# Editing a nanobody against Arabidopsis glutaredoxin-C13

The target is glutaredoxin-C13, a small thioredoxin-fold protein from Arabidopsis thaliana.

Target sequence: MDKVMRMSSEKGVVIFTKSSCCLCYAVQILFRDLRVQPTIHEIDNDPDCREIEKALLRLGCSTAVPAVFVGGKLVGSTNEVMSLHLSGSLVPLIKPYQSILY

The site consists of two helical stretches and a short loop, and the binder is a nanobody of 126 residues.

Starting design: QVQLQESGGGLVQAGGSLRLSCAASGGSGSIILMAWFRQAPGKAREFAAGISISNGDTDYEDSVKGRFTISRDNAKNTMYLQMNSLKPEDTAVYYCAAIVFDKDGDEGLRFFHSYWGKGTQVTVSS

Here is the predicted structure of the unmutated complex.
């Protein structure tokens, strides 16, 4: 739990992923299209992978990966992120972290 | 349901080239992203390259960047992976993957779905 809270508290958008995860790719592309560079924590080879997954599920993520945090707060996995996006609520949430240099 | 069929794998000497193909059928019009993943012996499957169907943007894992090129032929509904300067480390089963977006969600309100091919073997000898 403490490891996940530390990793997820990093500035901006944080995404926990696995390299084996196809939908993790989709979520990363979504944030790139919204001009956000997320911090990616790829957990496949982390010795604590199982404990990280358990912690993410306990925090309320519907699947362990992808798990998306914005400003240290859990947004959710693929479906929750897309639900926010389609309702127009995702962009206001990430706006403080969008790249200014364009 | 999307169905994916890979082809083009085989045995090649180091420094050689191969071109993989992935043909999509069965609802392929809703695919938004396609990708190649690979699984080397004794390792987990990992992302290698991806392409956005809407704008053609591509992404590559660092170890293949500059050597592999992903592309799509919209007329044939087929994705390609051109693999140049192959190394023994590229030996793996290569899987085609597709990501489908459903704006209304399915019964479980799932907006994204992934589909996988059966894989094609690439072996690079030294």

Numbering is sequential along each chain, with no antibody scheme. On the target, the loop spans Ser19 to Cys21, and the helical stretches span Cys22 to Asp33 and Thr78 to Leu86. The nanobody meets them with its framework and its variable loops, CDR1, CDR2 and CDR3.

The structures here are computed, so every effect on binding is a prediction, not a measurement. Each trial edits the working design, the best nanobody so far, and residues belong to the nanobody unless marked as the target's.

## Trial 1: glutamine in place of Gly50, proline in place of Asp59, tyrosine in place of Phe111

Predicted binding deteriorates sharply versus the working design, and no reliable pose emerges. Asp59, in CDR2, hydrogen-bonds to target Tyr25 and forms a salt bridge with target Arg32; a proline side chain can do neither. Phe111 lies against the target's second helical stretch, however, so the damage could arise on either side.

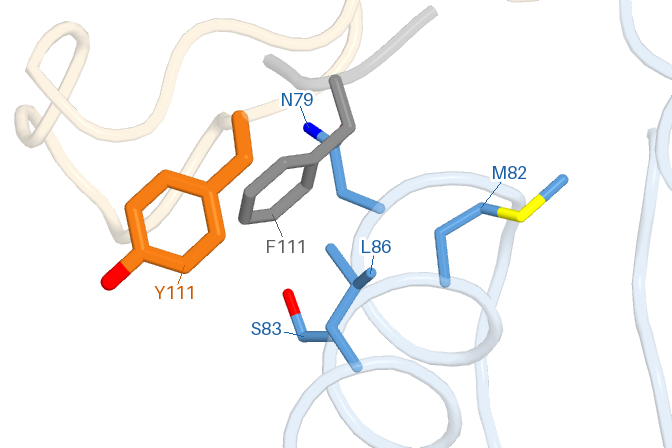
Tyrosine in place of Phe111 with target Asn79, Met82, Ser83 and Leu86, showing the old side chain in gray, the new in orange and the target in blue. In every panel, a dashed line is a polar contact in that particular model; the discussion ignores those that don't recur across predictions.

## Trial 2: valine in place of Phe101, tyrosine in place of Arg110

Following these CDR3 edits, the modelled complex shows impaired binding. The smaller valine loses Phe101's contact with target Met82, while position 110 moves from target Asn79 to target Leu86. Framework Phe47 also loses its backbone hydrogen bonds with target Ser19, suggesting a shift that new contacts elsewhere do not repay.

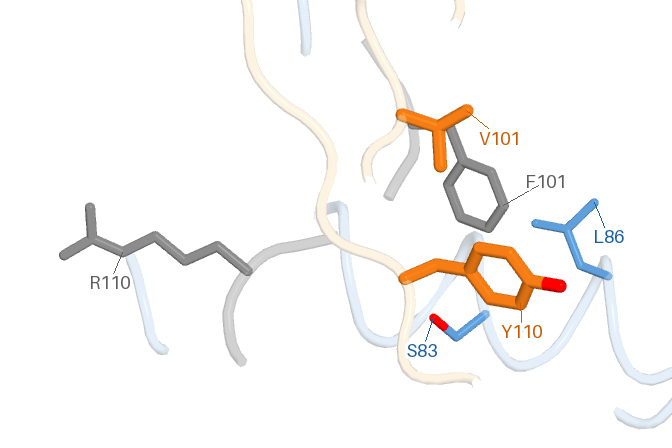
Tyrosine in place of Arg110 and valine in place of Phe101 with target Ser83 and Leu86, the old binder overlaid on the new pose.

## Trial 3: asparagine in place of Asp59, valine in place of Phe112

Here the prediction is that binding is far down, with no dependable pose. Asparagine keeps aspartate's shape but lacks the charge that pairs with target Arg32. Valine removes the ring resting on target Thr78 and Met82. Either loss could be responsible.

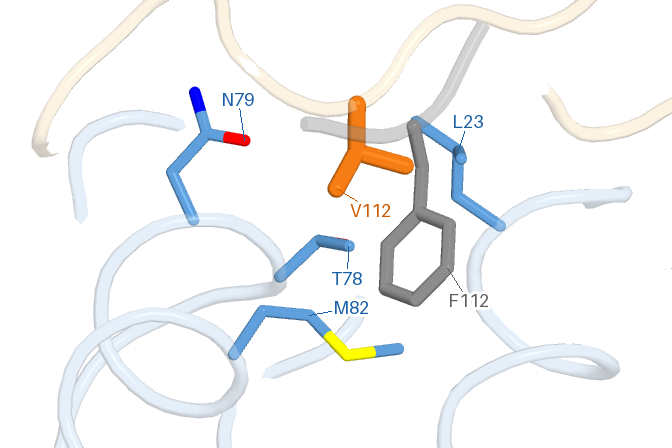
Valine in place of Phe112, with target Leu23, Thr78, Asn79 and Met82.

## Trial 4: tyrosine in place of Asp59, methionine in place of Phe101

These edits seem to hurt predicted binding badly. The charge facing target Arg32 disappears again, and a flexible chain replaces the ring against target Met82. The nanobody's placement is too uncertain to read new contacts.

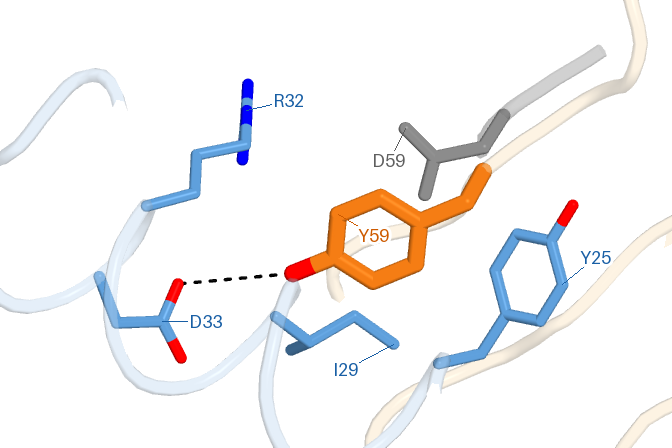
Tyrosine in place of Asp59, with target Tyr25, Ile29, Arg32 and Asp33.

## Trial 5: valine in place of Ile99, proline in place of His113

The thing to know about this pair is that it greatly weakens the predicted interaction, leaving no trustworthy pose. Ile99 sits on target Cys22 and Ala26, whereas His113 only grazes target Leu23. Proline restricts the backbone and may distort CDR3, though this trial cannot separate the edits.

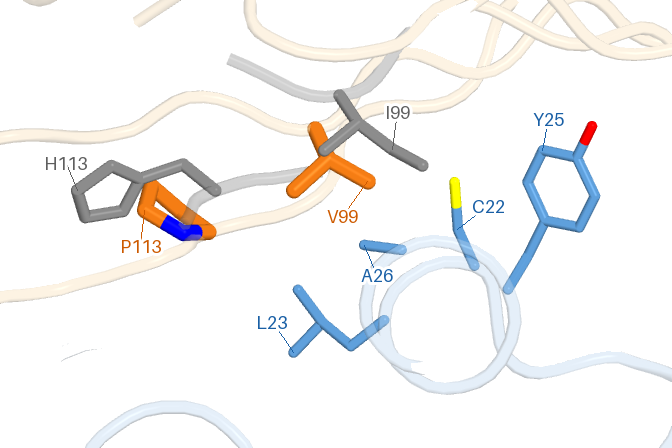
Valine in place of Ile99 and proline in place of His113, with target Cys22, Leu23, Tyr25 and Ala26.

## Trial 6: glycine in place of Ala35, alanine in place of Gly50, tyrosine in place of Phe101

Predicted target engagement is much reduced, and no clear pose remains. Near target Tyr25, position 35 loses a methyl group and position 50 gains one, while the ring against target Met82 acquires a hydroxyl. The fit may be sensitive to even small changes.

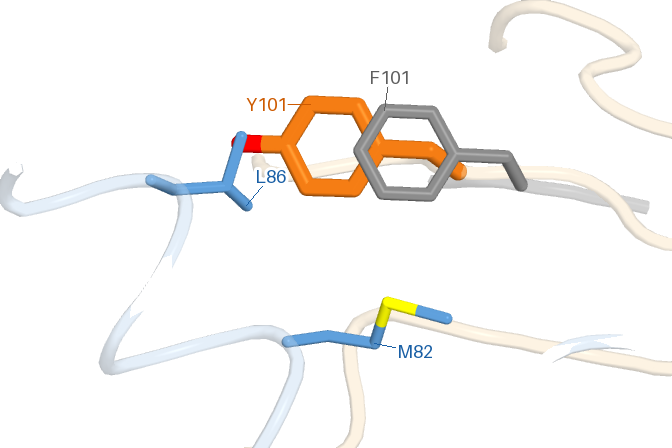
Tyrosine in place of Phe101, with target Met82 and Leu86.

## Trial 7: phenylalanine in place of Met34, glycine in place of Phe101

Computed binding deteriorates steeply, without a settled pose. Glycine removes the side chain meeting target Met82 and may loosen CDR3. Met34 hardly reaches target Tyr25, so a ring there might instead disturb the nanobody's own packing.

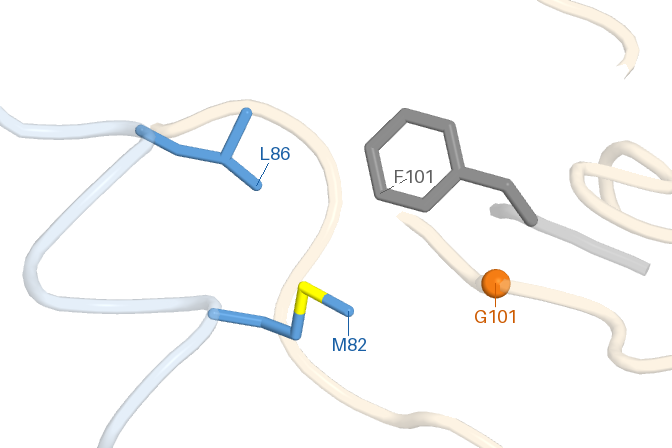
Glycine in place of Phe101, with target Met82 and Leu86.

## Trial 8: proline in place of Ala35, tyrosine in place of Phe101, phenylalanine in place of Lys103

Following these edits, the complex shows impaired binding in the prediction. Pro35 keeps target Tyr25 and adds target Cys22, but Tyr101 leaves target Met82 and Phe103 finds no lasting partner. Backbone hydrogen bonds from Phe47 to target Ser19 and Ile51 to target Tyr25 also go, perhaps outweighing a new one between Arg45 and target Ser20.

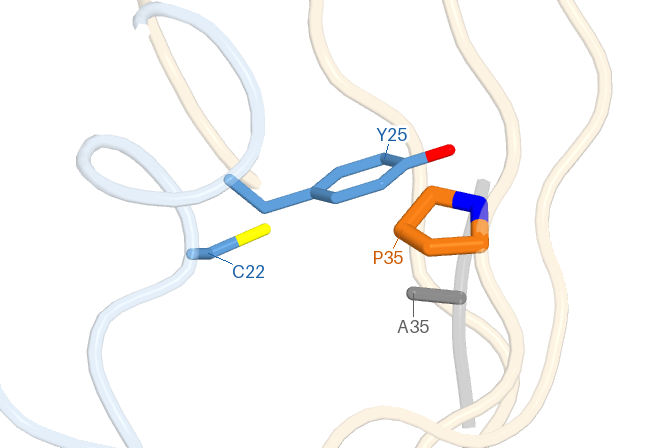
Proline in place of Ala35, with target Cys22 and Tyr25.

## Trial 9: tyrosine in place of Gly50, isoleucine in place of His113

The call for this pair is that predicted binding is far down. Both original residues only brush the target, and no credible pose emerges, so contacts do not explain the drop. There may be little room for a ring at position 50.

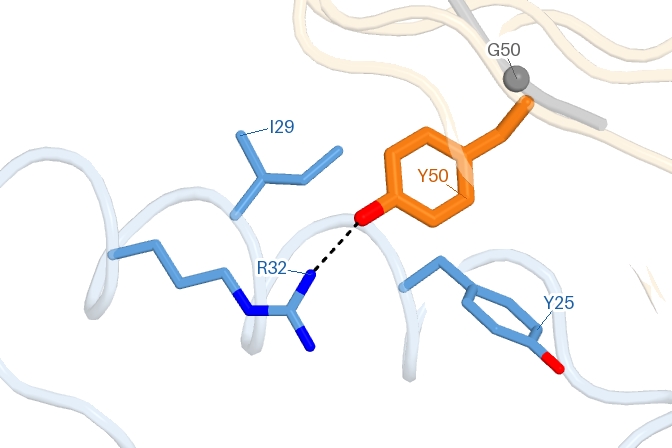
Tyrosine in place of Gly50, with target Tyr25, Ile29 and Arg32.

## Trial 10: tyrosine in place of Leu33, threonine in place of Asp57, valine in place of Ile99

These edits seem to help predicted binding, and all three enter the working design. In CDR1, Tyr33 keeps leucine's contacts with target Tyr25, Ala26 and Ile29, and its larger ring also reaches target Cys22. Val99 stays on target Cys22 and trades target Ala26 for target Leu23.

Asp57 only skims target Arg32, whereas Thr57 lies against target Ile29 and hydrogen-bonds to target Asp33, which now bonds with Asn55 too. A neutral hydroxyl plausibly suits this acidic neighbour better than a carboxylate does. No edit earns sole credit, but valine's acceptance points suspicion at the proline in trial 5.

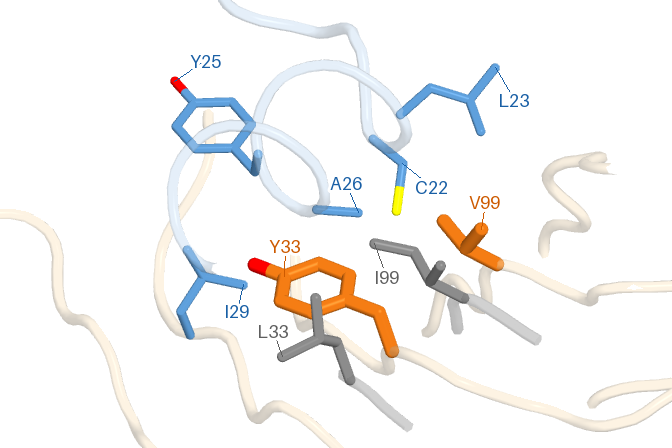
Tyrosine in place of Leu33 and valine in place of Ile99, with target Cys22, Leu23, Tyr25, Ala26 and Ile29.

## Trial 11: aspartate in place of Asn55, aspartate in place of Arg110, leucine in place of Phe111

This combination weakens the predicted interaction. Asp55 replaces a hydrogen bond to target Asp33 with a nearby negative charge, which probably repels it. Leu111 loses the backbone hydrogen bond to target Asn79, while position 110 remains marginal.

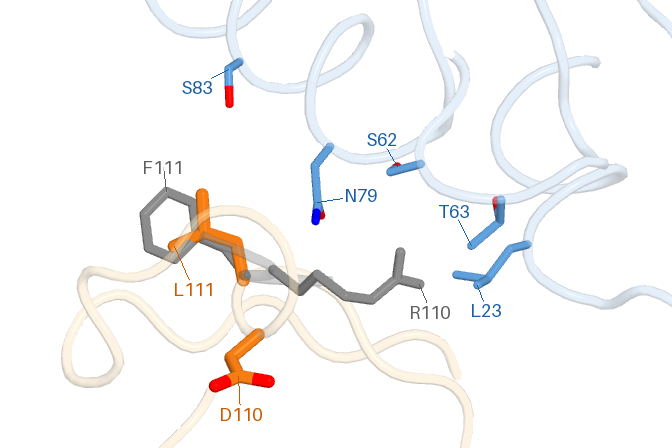
Aspartate in place of Arg110 and leucine in place of Phe111, with target Ser62, Thr63, Asn79 and Ser83.

## Trial 12: leucine in place of Ile32, threonine in place of Ala97, leucine in place of Phe111

Modelled engagement is greatly reduced relative to the working design. Leu32 loses a faint contact with target Met82, Thr97 keeps target Cys22, and Leu111 again gives up the backbone bond to target Asn79. These modest differences do not explain so large a fall.

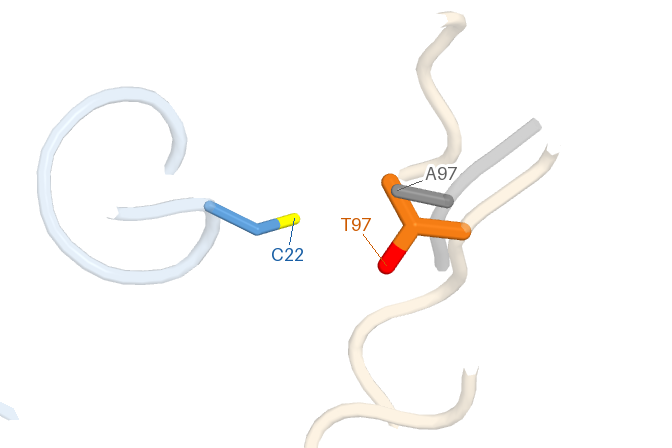
Threonine in place of Ala97, with target Cys22.

## Trial 13: phenylalanine in place of Ile32, leucine in place of Ser52

Predicted binding improves over the working design, and both edits are carried forward. Where isoleucine scarcely reaches target Met82, Phe32 rests on target Ala26 and Met82, bridging the helical stretches. Leu52 keeps serine's contact with target Ile29 and extends to target Asp33. Together they probably bury more nonpolar surface.

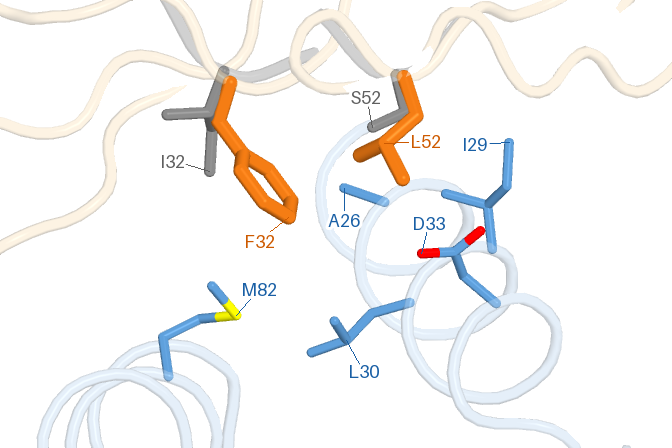
Leucine in place of Ser52 and phenylalanine in place of Ile32, with target Ala26, Ile29, Leu30, Asp33 and Met82.

## Trial 14: tyrosine in place of Phe32, tyrosine in place of Asp59, isoleucine in place of Phe112

Following these edits, the modelled complex shows severely impaired binding and no reliable pose. Tyr32 brings a hydroxyl to a nonpolar patch, Tyr59 cannot form the salt bridge with target Arg32, and Ile112 removes the ring on target Thr78 and Met82. Any of these could contribute.

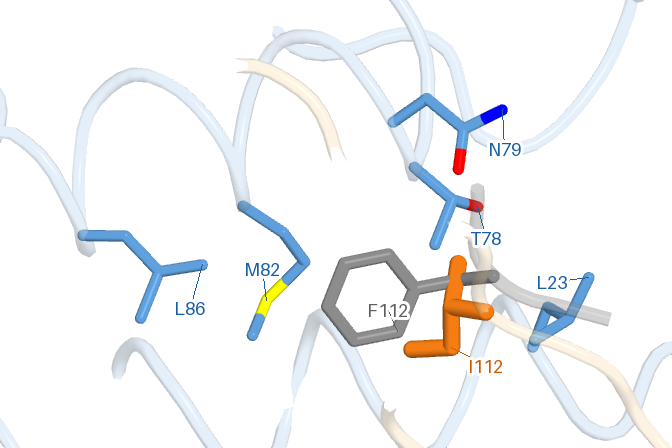
Isoleucine in place of Phe112, with target Thr78, Asn79, Met82 and Leu86.

## Trial 15: tyrosine in place of Asp59, isoleucine in place of Ala97, asparagine in place of Phe111

Here expected binding is down. Tyr59 hydrogen-bonds to the backbone of target Ile29 and Asp33, Asn111 bonds to target Asn79, and Ile97 stays on target Cys22. Leu109 and Arg110 gain contacts too. All this apparently fails to offset losing the salt bridge with target Arg32 and some packing by Phe32, Tyr33 and Thr57.

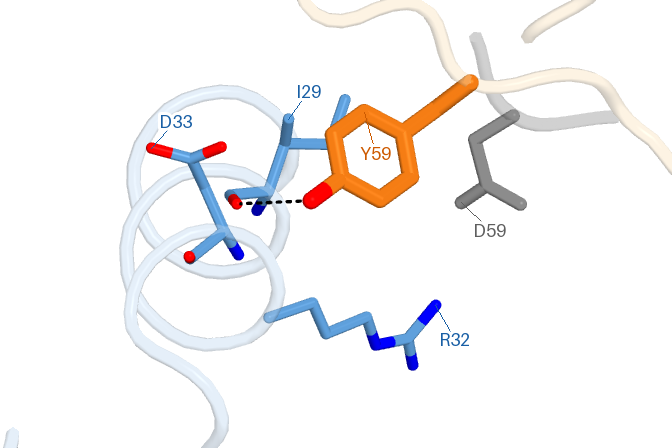
Tyrosine in place of Asp59, with target Ile29, Arg32 and Asp33.

## Trial 16: arginine in place of Asn55, aspartate in place of Ser114

This pair seems to help computed binding, and both edits join the working design. Arg55 turns a hydrogen bond with target Asp33 into a salt bridge. Alongside trial 11, this suggests that opposite charge matters here, although neither trial isolates it. Asp114 sits more firmly against target Leu23 than serine does. Elsewhere, Leu109 settles on target Asn79 and Glu80, Arg110 makes a backbone hydrogen bond to target Ser83, and Phe32 leaves target Ala26.

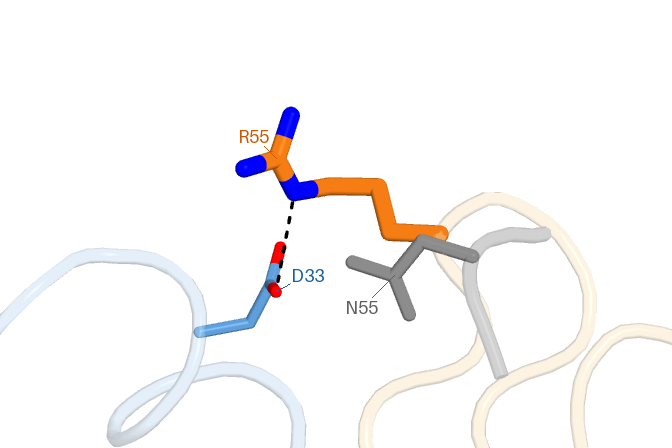
Arginine in place of Asn55, with target Asp33.

## Trial 17: histidine in place of Leu109, lysine in place of Arg110

The thing to know about these edits is that they weaken the modelled interaction. The more polar histidine loses leucine's packing against target Asn79 and Glu80. Lysine keeps the charge but not the backbone bond to target Ser83, suggesting that the loop shifts. Phe32 regains target Ala26, apparently without compensating.

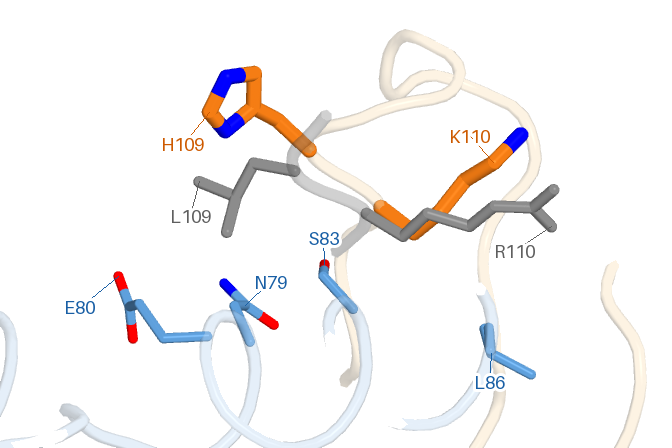
Lysine in place of Arg110 and histidine in place of Leu109, with target Asn79, Glu80, Ser83 and Leu86.

## Trial 18: histidine in place of Leu109, tryptophan in place of Phe112

Predicted engagement is reduced relative to the working design. Trp112 preserves most of phenylalanine's contacts, trading packing on target Leu86 for target Asn79. His109 has no stable partner, and the unedited Arg110 loses its bond to target Ser83. Histidine, shared with trial 17, is a reasonable suspect.

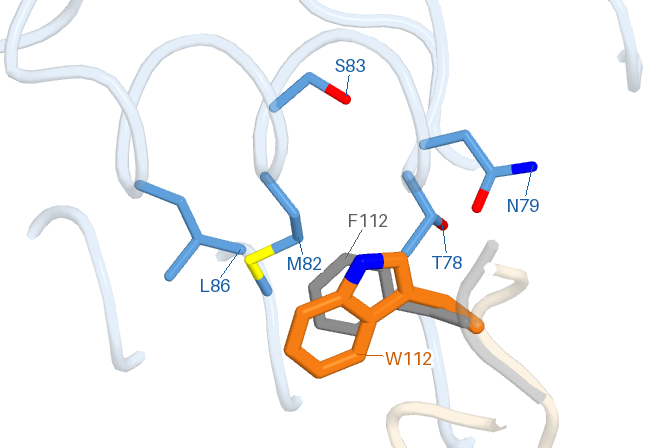
Tryptophan in place of Phe112, with target Thr78, Asn79, Met82, Ser83 and Leu86.

## Trial 19: methionine in place of Leu52, tryptophan in place of Phe101

Predicted binding deteriorates versus the working design. Met52 still meets target Ile29 and Asp33, and Trp101 meets target Leu86, as Phe101 now does. The losses lie elsewhere: Leu109 leaves target Asn79 and Glu80, and Arg110 releases target Ser83. The bulkier ring may displace that part of CDR3.

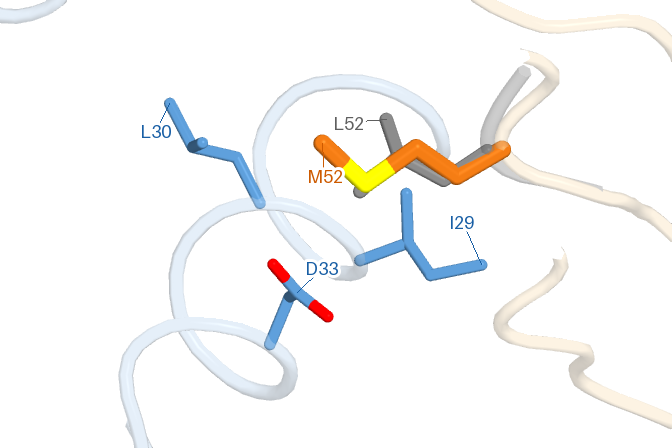
Methionine in place of Leu52, with target Ile29, Leu30 and Asp33.

## The final design

The best design comes from trial 16 and is predicted to bind far better than the start. It carries Tyr33, Thr57 and Val99 from trial 10, Phe32 and Leu52 from trial 13, and Arg55 and Asp114 from trial 16.

Final sequence: QVQLQESGGGLVQAGGSLRLSCAASGGSGSIFYMAWFRQAPGKAREFAAGILISRGTTDYEDSVKGRFTISRDNAKNTMYLQMNSLKPEDTAVYYCAAVVFDKDGDEGLRFFHDYWGKGTQVTVSS

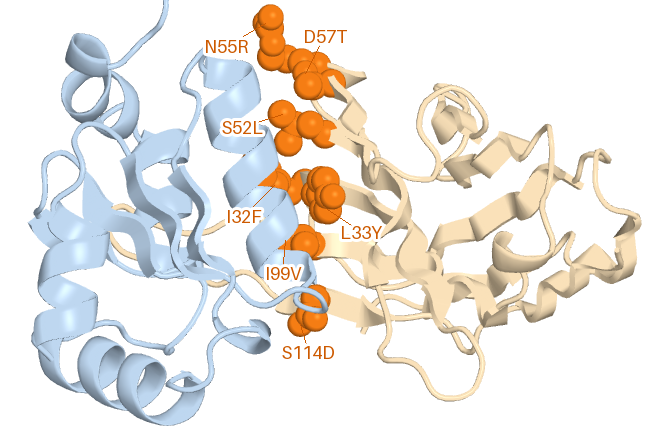
The whole final complex, with the target pale blue, the binder pale orange and side chains that differ from the start as orange spheres.

## What this target wants from a binder

Around target Cys22, Tyr25, Ala26 and Ile29, the predictions favor aromatic and nonpolar side chains: Tyr33, Leu52, compact Ala97 and Val99, and the framework rings Phe37, Phe47 and Trp116. Phe32 links the helical stretches, finally resting on target Leu30, Met82 and His85.

At the charged end of the site, they favor complementary partners: acidic Asp59 for target Arg32, and basic Arg55 with hydrogen-bonding Thr57 for target Asp33. Along target Thr78 to Leu86, they favor hydrophobic Phe101, Leu109 and Phe112, in a CDR3 whose backbone can hydrogen-bond to target Asn79 and Ser83.

Because the edits come in groups, each preference is an inference. The predictions favor avoiding negative charge beside target Asp33, loss of the acid at position 59, larger residues at Gly50, and replacement of Leu109 or the CDR3 phenylalanines, even where the substitute makes new contacts of its own.